Mutations in a minibinder against a LytTR family DNA-binding domain

The target is a Eubacteriales protein containing the DNA-binding domain of a LytTR family transcriptional regulator, and the sequence used may be just one domain of it. Its site spans helices, strands and loops, and mixes nonpolar side chains with charged and polar groups.

Target sequence: MVENNVESVRENDRYLEAIINRKKRTIPIASIEYVESRGRKIVLHLGCGEMTFYSKISEIEEKLVNNGFVRVHQSFMVRMADISKISRTAIKCGKIEVPVSRRYYGELRKILE

Starting 63-residue minibinder: QSLLRKLRFLWKMLKYAKKNPGAGSPEYIRQLKDALENTWRRYYRAKAANAADDDDDDDDDDQ

Backbone model:
């Protein structure tokens, strides 16, 4: 209550809330390596494991962008700072490679090439 | 437009600093990441606003 004016806004902006195994969880966005959509679920890849919950990328996209993520495919978001290479079909980020769709490639190459 | 040029510059600077251990301190790399992420957020919001309001031609483009 006392810190609501400043600190609560930063804390809310820095994490996701989700229902996982019927329990409300708070996930620090800084712990997420990349985000994947599988069917009607979001998969958060955390390095040490995965967290999965019902949602759409579009519902969490803005908050992820505010924390340094970029959408590269209808089913993937990655950290912009971790991107090392882009091609017409894929993006390398850290140790992983994810597909890039044509829709997103056109904009991303303006920044990354 | 100026945001795009800034994004390209910051991304290149960050990539160089991470690739060359002597080119940047951890603090300098963190500053580049913060600047890149802030500029990306601003660029994203500007693009989203244009997509949502393409049909609305108001007098105040900036306001």
């Amino acid at each position: 209550m006392v810190e609501n004016n400043v600190e609560s806004v930063r804390e809310n902006d820095r994490y996701l809330e989700a229902i996982i195994n019927r329990k409300k969880r708070t996930i620090p966005i800084a712990s997420i390596e990349y985000v994947e959509s599988r069917g009607r679920k979001i998969v958060l890849h955390l390095g040490c494991g995965e967290m999965t919950f019902y949602s759409k990328i579009s519902e969490i996209e803005e908050k992820l962008v505010n924390n340094g993520f970029v959408r590269v495919h209808q089913s993937f978001m990655v950290r912009m700072a971790d991107i090392s290479k882009i091609s017409r079909t894929a993006i390398k980020c850290g140790k992983i490679e994810v597909p890039v769709s044509r829709r997103y490639y056109g904009e991303l190459r303006k920044i990354l090439e | 437009q100026s945001l795009l040029r800034k994004l390209r510059f910051l991304w290149k600077m960050l990539k160089y600093a991470k690739k060359n251990p002597g080119a940047g301190s951890p603090e300098y790399i963190r500053q580049l990441k913060d600047a890149l992420e802030n500029t990306w957020r601003r660029y994203y919001r500007a693009k989203a606003a244009n997509a949502a309001d393409d049909d609305d031609d108001d007098d105040d483009d900036d306001q």

All structures and binding effects described here are computed, not measured.

The first binder helix lies along target Lys110 to Leu112 and reaches Ala81, Ile83 and Ser84. The second covers parts of the target from Glu61 to Val70, along with Met80, Ala81, Glu107 and Ile111. Each candidate is built from and compared with the template, the best design so far, and its mutations carry forward only if it improves on that template.

The first candidate carries L4W and K18V and is predicted to be a weaker binder than the starting design. Binder Leu4 rests against target Lys110 and Ile111, which the bulkier tryptophan only grazes. Valine cannot replace the hydrogen bond from Lys18 to the backbone of target Ala81, and binder Tyr43 also loses its bond to target Glu107. Either mutation could be responsible.

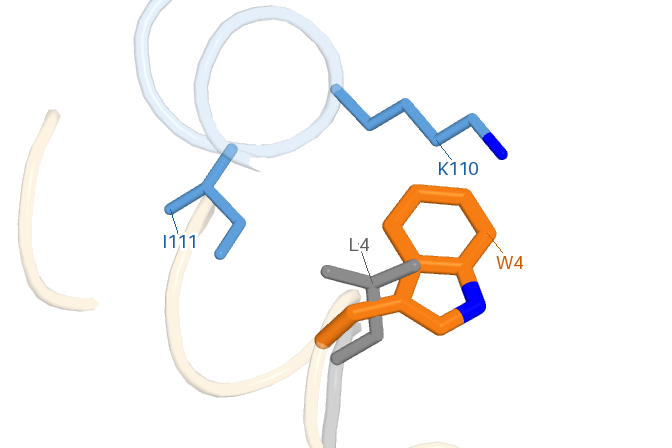
L4W near target Lys110 and Ile111, with the old side chain in gray, the new one in orange and target residues in blue. Each close-up shows one of several predicted models, with close polar atoms joined by dashes; some don't hold up in repeat predictions, and the text doesn't count them.

With E37F and Y43Q, the binder is modelled to hold the target far more loosely. In the template, Glu37 lies against target Gly68 and Tyr43 hydrogen-bonds to target Glu107. The candidate has no reliable pose, so crowding by phenylalanine and the shorter reach of glutamine are only possible explanations.

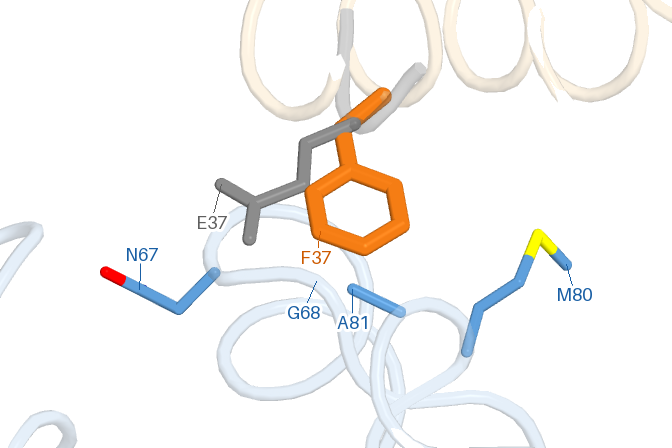
E37F overlaid on the template pose, near target Asn67, Gly68, Met80 and Ala81.

R41M with D55A is likely on par with the template in predicted binding. Methionine sits against target Asn66 as arginine does, suggesting that this contact needs no positive charge. Binder position 55 is in a loop and makes no lasting target contact with either side chain.

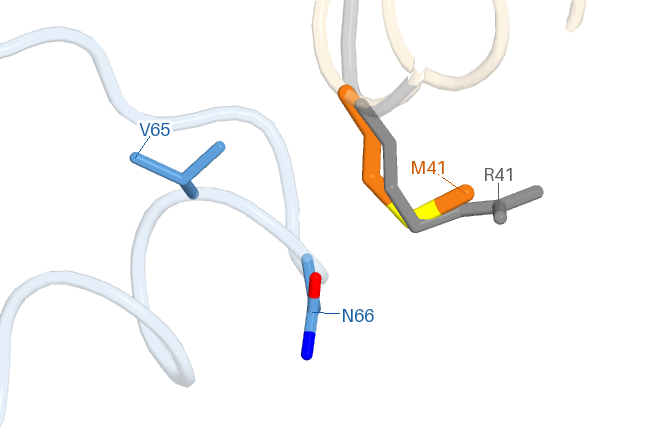
R41M beside target Val65 and Asn66.

Predicted affinity for the L4F and K15R candidate stays about the same. Phenylalanine preserves the contacts with target Lys110 and Ile111, so position 4 can accommodate a ring. Arginine keeps the hydrogen bond to the backbone of target Ser84 and adds packing there, while binder Trp11 and Trp40 lose contact with target Ile83 and Ile111, respectively.

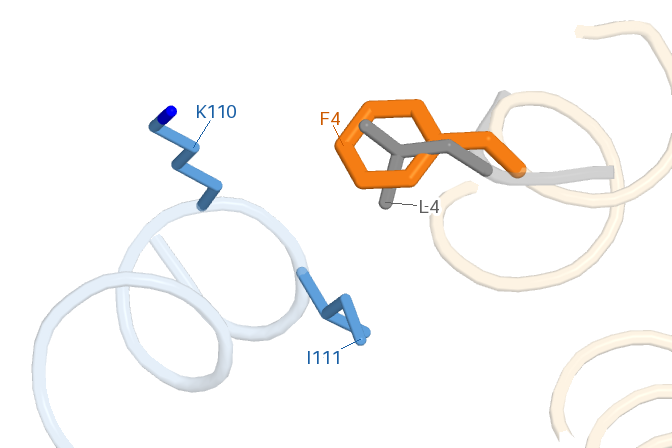
L4F beside target Lys110 and Ile111.

The candidate built with L7G and R8Y is predicted to be much the weaker binder. Template Leu7 and Arg8 both touch target Ile111, and Arg8 also lies along target Lys110 and hydrogen-bonds to its backbone. No dependable pose emerges for the candidate. Glycine removes a nonpolar side chain and may loosen the helix, while tyrosine may fail to reproduce the backbone bond.

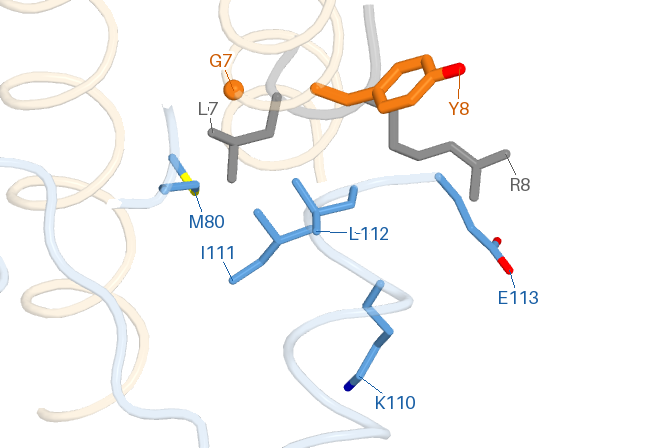
R8Y and L7G with target Met80 and Lys110 through Glu113.

Given L7Q and Y44H, the binder is expected to attach far more loosely. Glutamine puts a polar amide where leucine meets target Ile111. Histidine shortens a side chain that lies against target Glu61 and Val65 and hydrogen-bonds to the former. Both could be costly, but the candidate's placement is too uncertain to show its contacts.

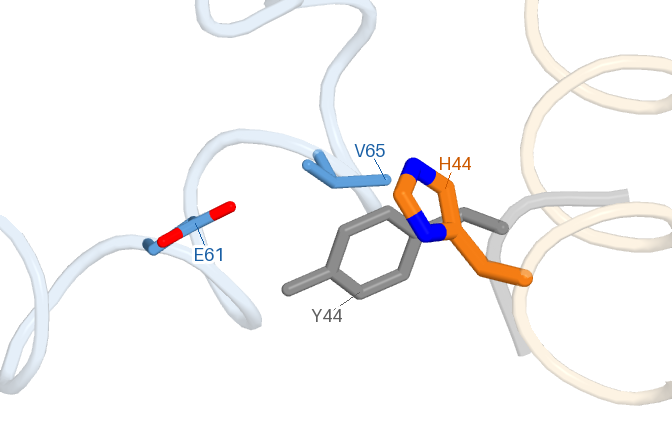
Y44H overlaid on the template pose, near target Glu61 and Val65.

R8Q with L36W is predicted to make a far poorer binder. Besides altering the Arg8 link to target Lys110, this pair enlarges binder Leu36, which fits against target Met80 and Ala81. Tryptophan may be too large for that space, although there is no trustworthy pose to confirm it.

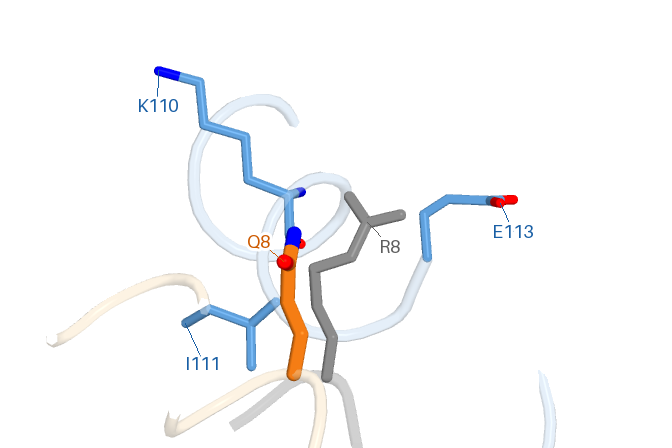
R8Q near target Lys110, Ile111 and Glu113.

Predicted affinity for the R8Q and R41E candidate goes down. Gln8 retains the backbone hydrogen bond to target Lys110 and the contact with Ile111, but no longer lies along Lys110. Glu41 still touches target Asn66. The shorter side chain at position 8, or a new negative charge near an acidic target helix, may account for the decline.

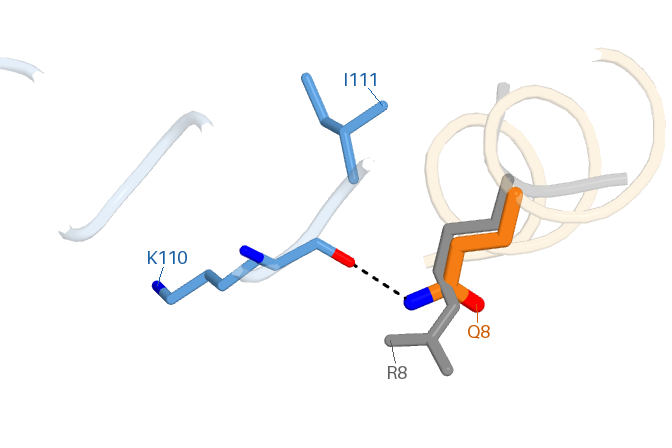
R8Q beside target Lys110 and Ile111.

Built from the same template, the L7Y and K18R candidate is computed to be a much weaker binder. Leu7 contacts target Ile111 and Lys18 bonds to the backbone of target Ala81, but their replacements cannot be placed with confidence. Arginine can still donate hydrogen bonds, so the bulky tyrosine is the likelier cause, though it is not tested alone.

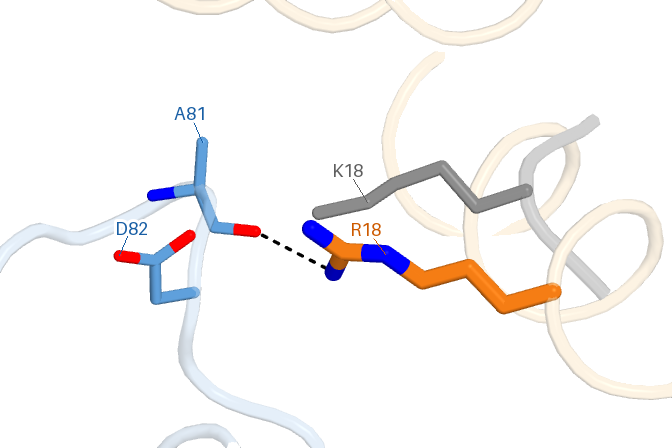
K18R beside target Ala81 and Asp82.

With R45H and A52V, the binder is predicted to hold the target more tightly. On the second helix, histidine keeps arginine's hydrogen bond to target Asn66 and adds packing against target Glu62. Binder position 52, in a loop, has no persistent contact before or after. The contacts point to the compact histidine ring, without excluding a contribution from valine. This candidate becomes the template.

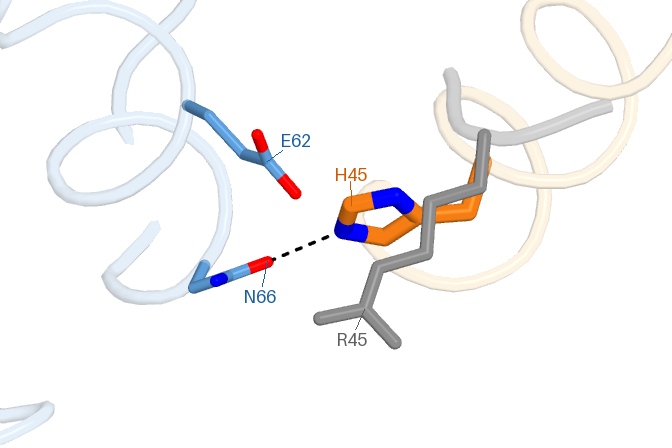
R45H beside target Glu62 and Asn66.

R8E with L14Q is expected to be a far poorer binder than the new template. Glu8 loses the backbone hydrogen bond and only brushes target Lys110, Ile111 and Glu113, consistent with a carboxylate having no hydrogen to donate to a carbonyl. Polar Gln14 keeps little of leucine's contact with target Ala81.

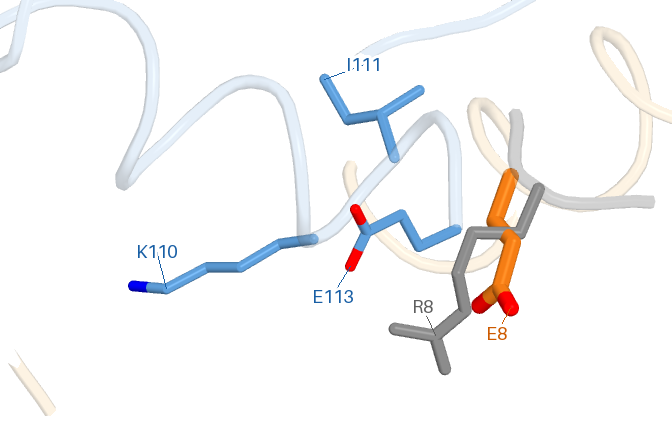
R8E near target Lys110, Ile111 and Glu113.

Predicted affinity for the R8V and E37H candidate falls. Valine forfeits the backbone hydrogen bond and scarcely reaches target Lys110 and Ile111. His37 keeps the contact with target Gly68, extends to Arg79 and Ala81, and bonds to the Ala81 backbone. These additions apparently do not make up for the loss at position 8.

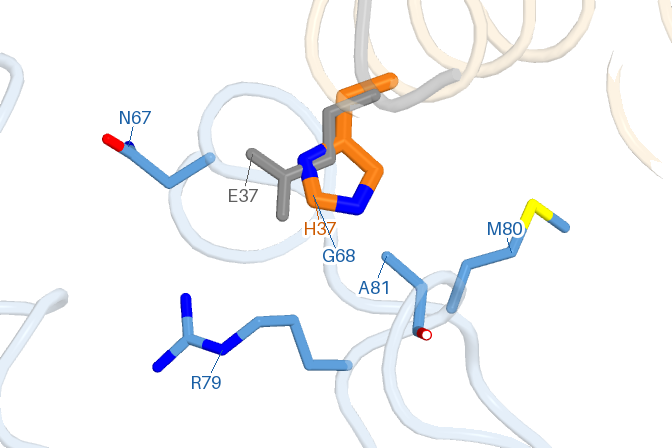
E37H with target Asn67, Gly68 and Arg79 through Ala81.

The candidate carrying L7F and R8E is modelled as much the weaker binder. It has no well-defined pose. Both mutated residues face target Ile111 in the template, so the pair plausibly crowds that patch with a ring while removing the hydrogen-bond donor for the target Lys110 backbone.

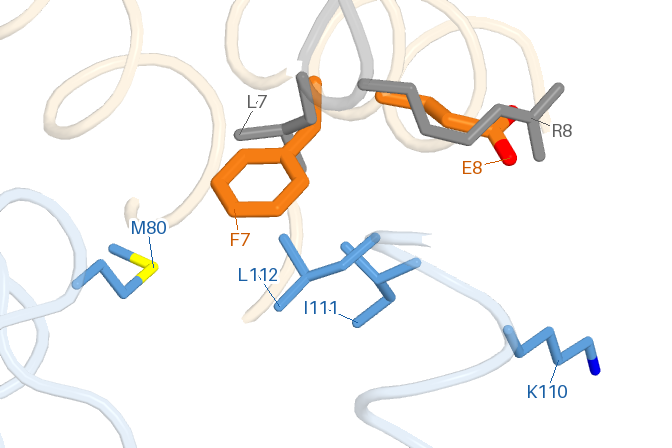
R8E and L7F with target Met80 and Lys110 through Leu112.

With R8E and R41H, predicted binding is far looser. Glu8 touches target Ile111 but loses both the packing and the hydrogen bond at Lys110. His41 keeps target Asn66 and gains Val65, while binder Trp40 loses its own contact with Val65. The recurring loss at position 8 suggests a cause, but the second helix changes too.

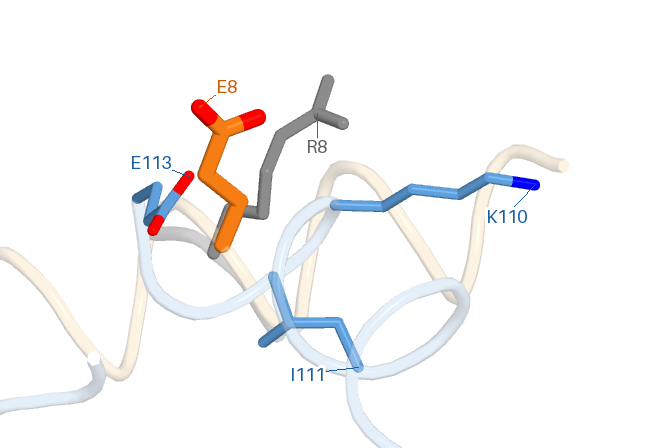
R8E with target Lys110, Ile111 and Glu113.

L7I with Y44H is predicted to give a poorer binder. Isoleucine, which branches closer to the backbone than leucine, only skims target Met80, Ile111 and Leu112, whereas His44 keeps the contact with target Val65. The binder shifts, forming hydrogen bonds to the backbones of target Ile111 and Met80 but losing packing at Lys110 and the bond to Glu107. Shape may therefore matter at position 7 as well as nonpolar character.

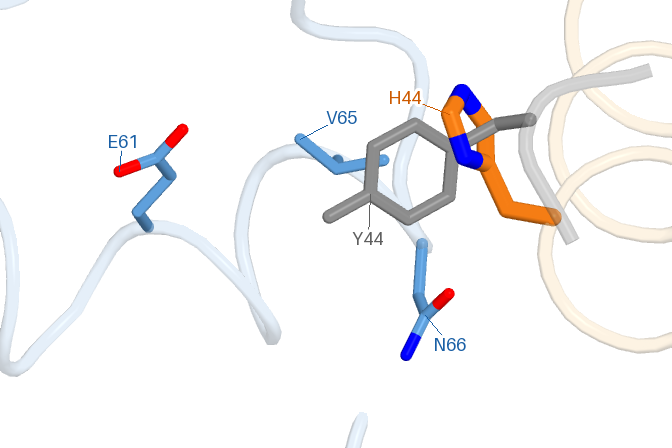
Y44H near target Glu61, Val65 and Asn66.

Predicted affinity for the R41W and Y44R candidate drops sharply. Trp41 keeps the contact with target Asn66 and adds a hydrogen bond, and Arg44 still meets target Val65. The losses lie elsewhere: binder His45 gives up target Glu62 and Asn66, and binder Trp40 gives up target Ile111. The new side chains may be displacing their neighbors.

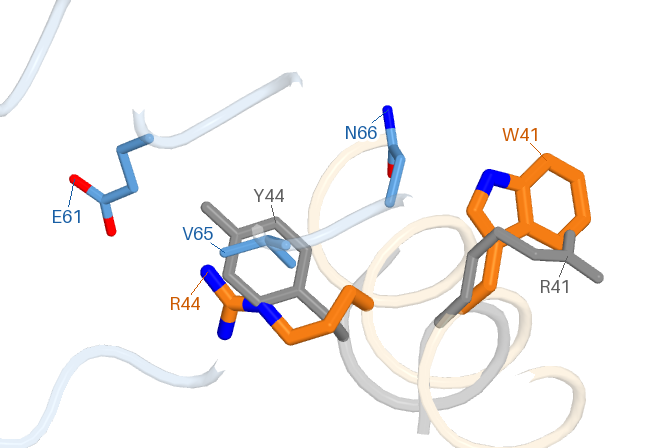
Y44R and R41W with target Glu61, Val65 and Asn66.

The L14A and H45M candidate is computed to be a far weaker binder than the template. Alanine lacks leucine's reach and makes no stable contact with target Ala81. Methionine still lies against target Glu62 but does not supply histidine's hydrogen bond to Asn66. Each helix loses an interaction, and their shares cannot be separated.

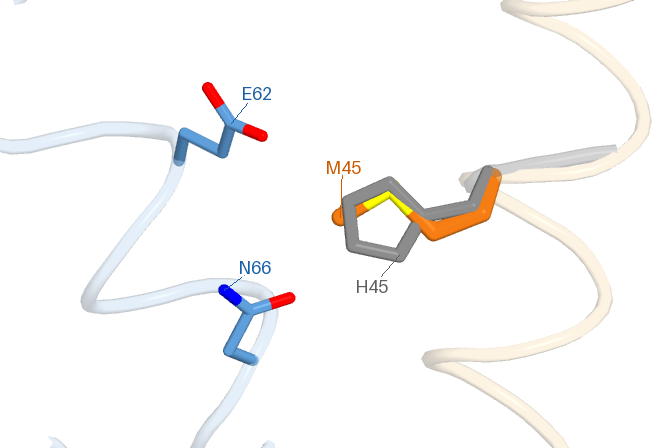
H45M beside target Glu62 and Asn66.

With W11I and A48K, the binder is predicted to bind more tightly. Trp11 touches target Ile83 and Leu112, whereas the smaller isoleucine settles against Ile111 and Leu112. Lys48 forms a salt bridge with target Glu62 from a position where alanine has no lasting contact. Binder Tyr43 also gains packing against target Glu107 and Ile111, though binder Arg8 no longer lies along Lys110. Both the aliphatic fit and the charge pairing may help. This candidate becomes the template.

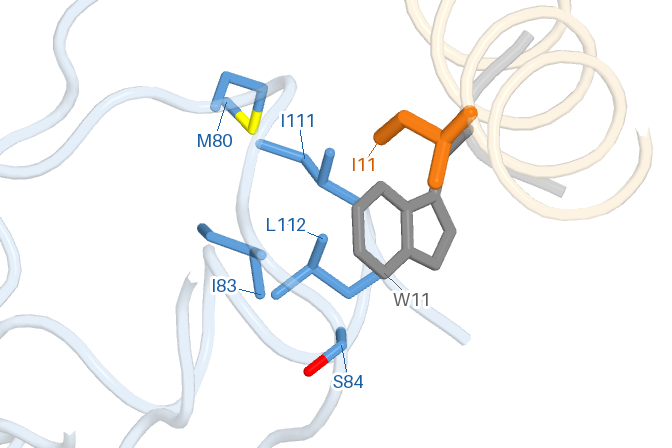
W11I with target Met80, Ile83, Ser84, Ile111 and Leu112.

L4E with E37K is expected to be a far poorer binder than this template. Glutamate abandons leucine's contact with target Ile111 and only grazes Lys110. Lys37 touches target Asn67 as well as Gly68, while binder Trp40 loses Gly68. A charge at the nonpolar position 4 is a plausible cost, as is bringing lysine near target Arg79.

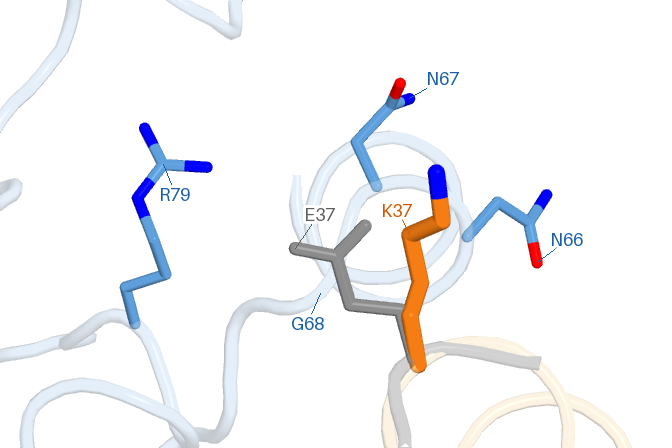
E37K with target Asn66, Asn67, Gly68 and Arg79.

The best design overall carries W11I, R45H, A48K and A52V. Its interface is modelled with confidence, and it is predicted to bind far better than the starting design.

Final sequence: QSLLRKLRFLIKMLKYAKKNPGAGSPEYIRQLKDALENTWRRYYHAKKANAVDDDDDDDDDDQ

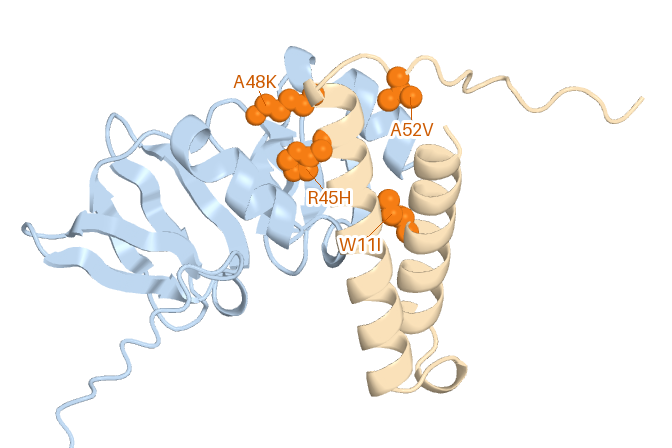
The final complex, with the target in pale blue, the binder in pale orange and side chains that differ from the start as orange spheres.

The predictions favor a binder that covers the target's nonpolar residues and pairs with the polar groups around them, although paired mutations leave most individual roles as inferences. On the first helix, they favor leucine or phenylalanine at position 4, leucine at 7 and isoleucine at 11, against the patch formed by target Ile111 and Leu112. Leu14 covers target Ala81, while the long donors Arg8 and Lys18 reach the target backbone at Lys110 and Ala81, respectively.

On the second helix, Leu36 covers target Met80 and Ala81. Trp40, which is never mutated, spans target Val65, Gly68, Val70, Met80 and Ile111 and bonds to the Phe69 backbone. Binder Tyr43 and Tyr44 combine packing with hydrogen bonds to target Glu107 and Glu61, and His45 both touches target Glu62 and bonds to Asn66. Binder Lys47 and Lys48 supply positive partners for target Glu107 and Glu62, and position 41 accepts arginine or methionine.

The predictions disfavor every candidate that replaces binder Leu7 or Arg8. They also argue against a charge at position 4, a small or polar residue at 14, extra bulk at 36 and replacement of either interface tyrosine, and no candidate that changes Glu37 improves. Added contacts are favored where the existing hydrogen bonds and most of the nonpolar packing survive alongside them.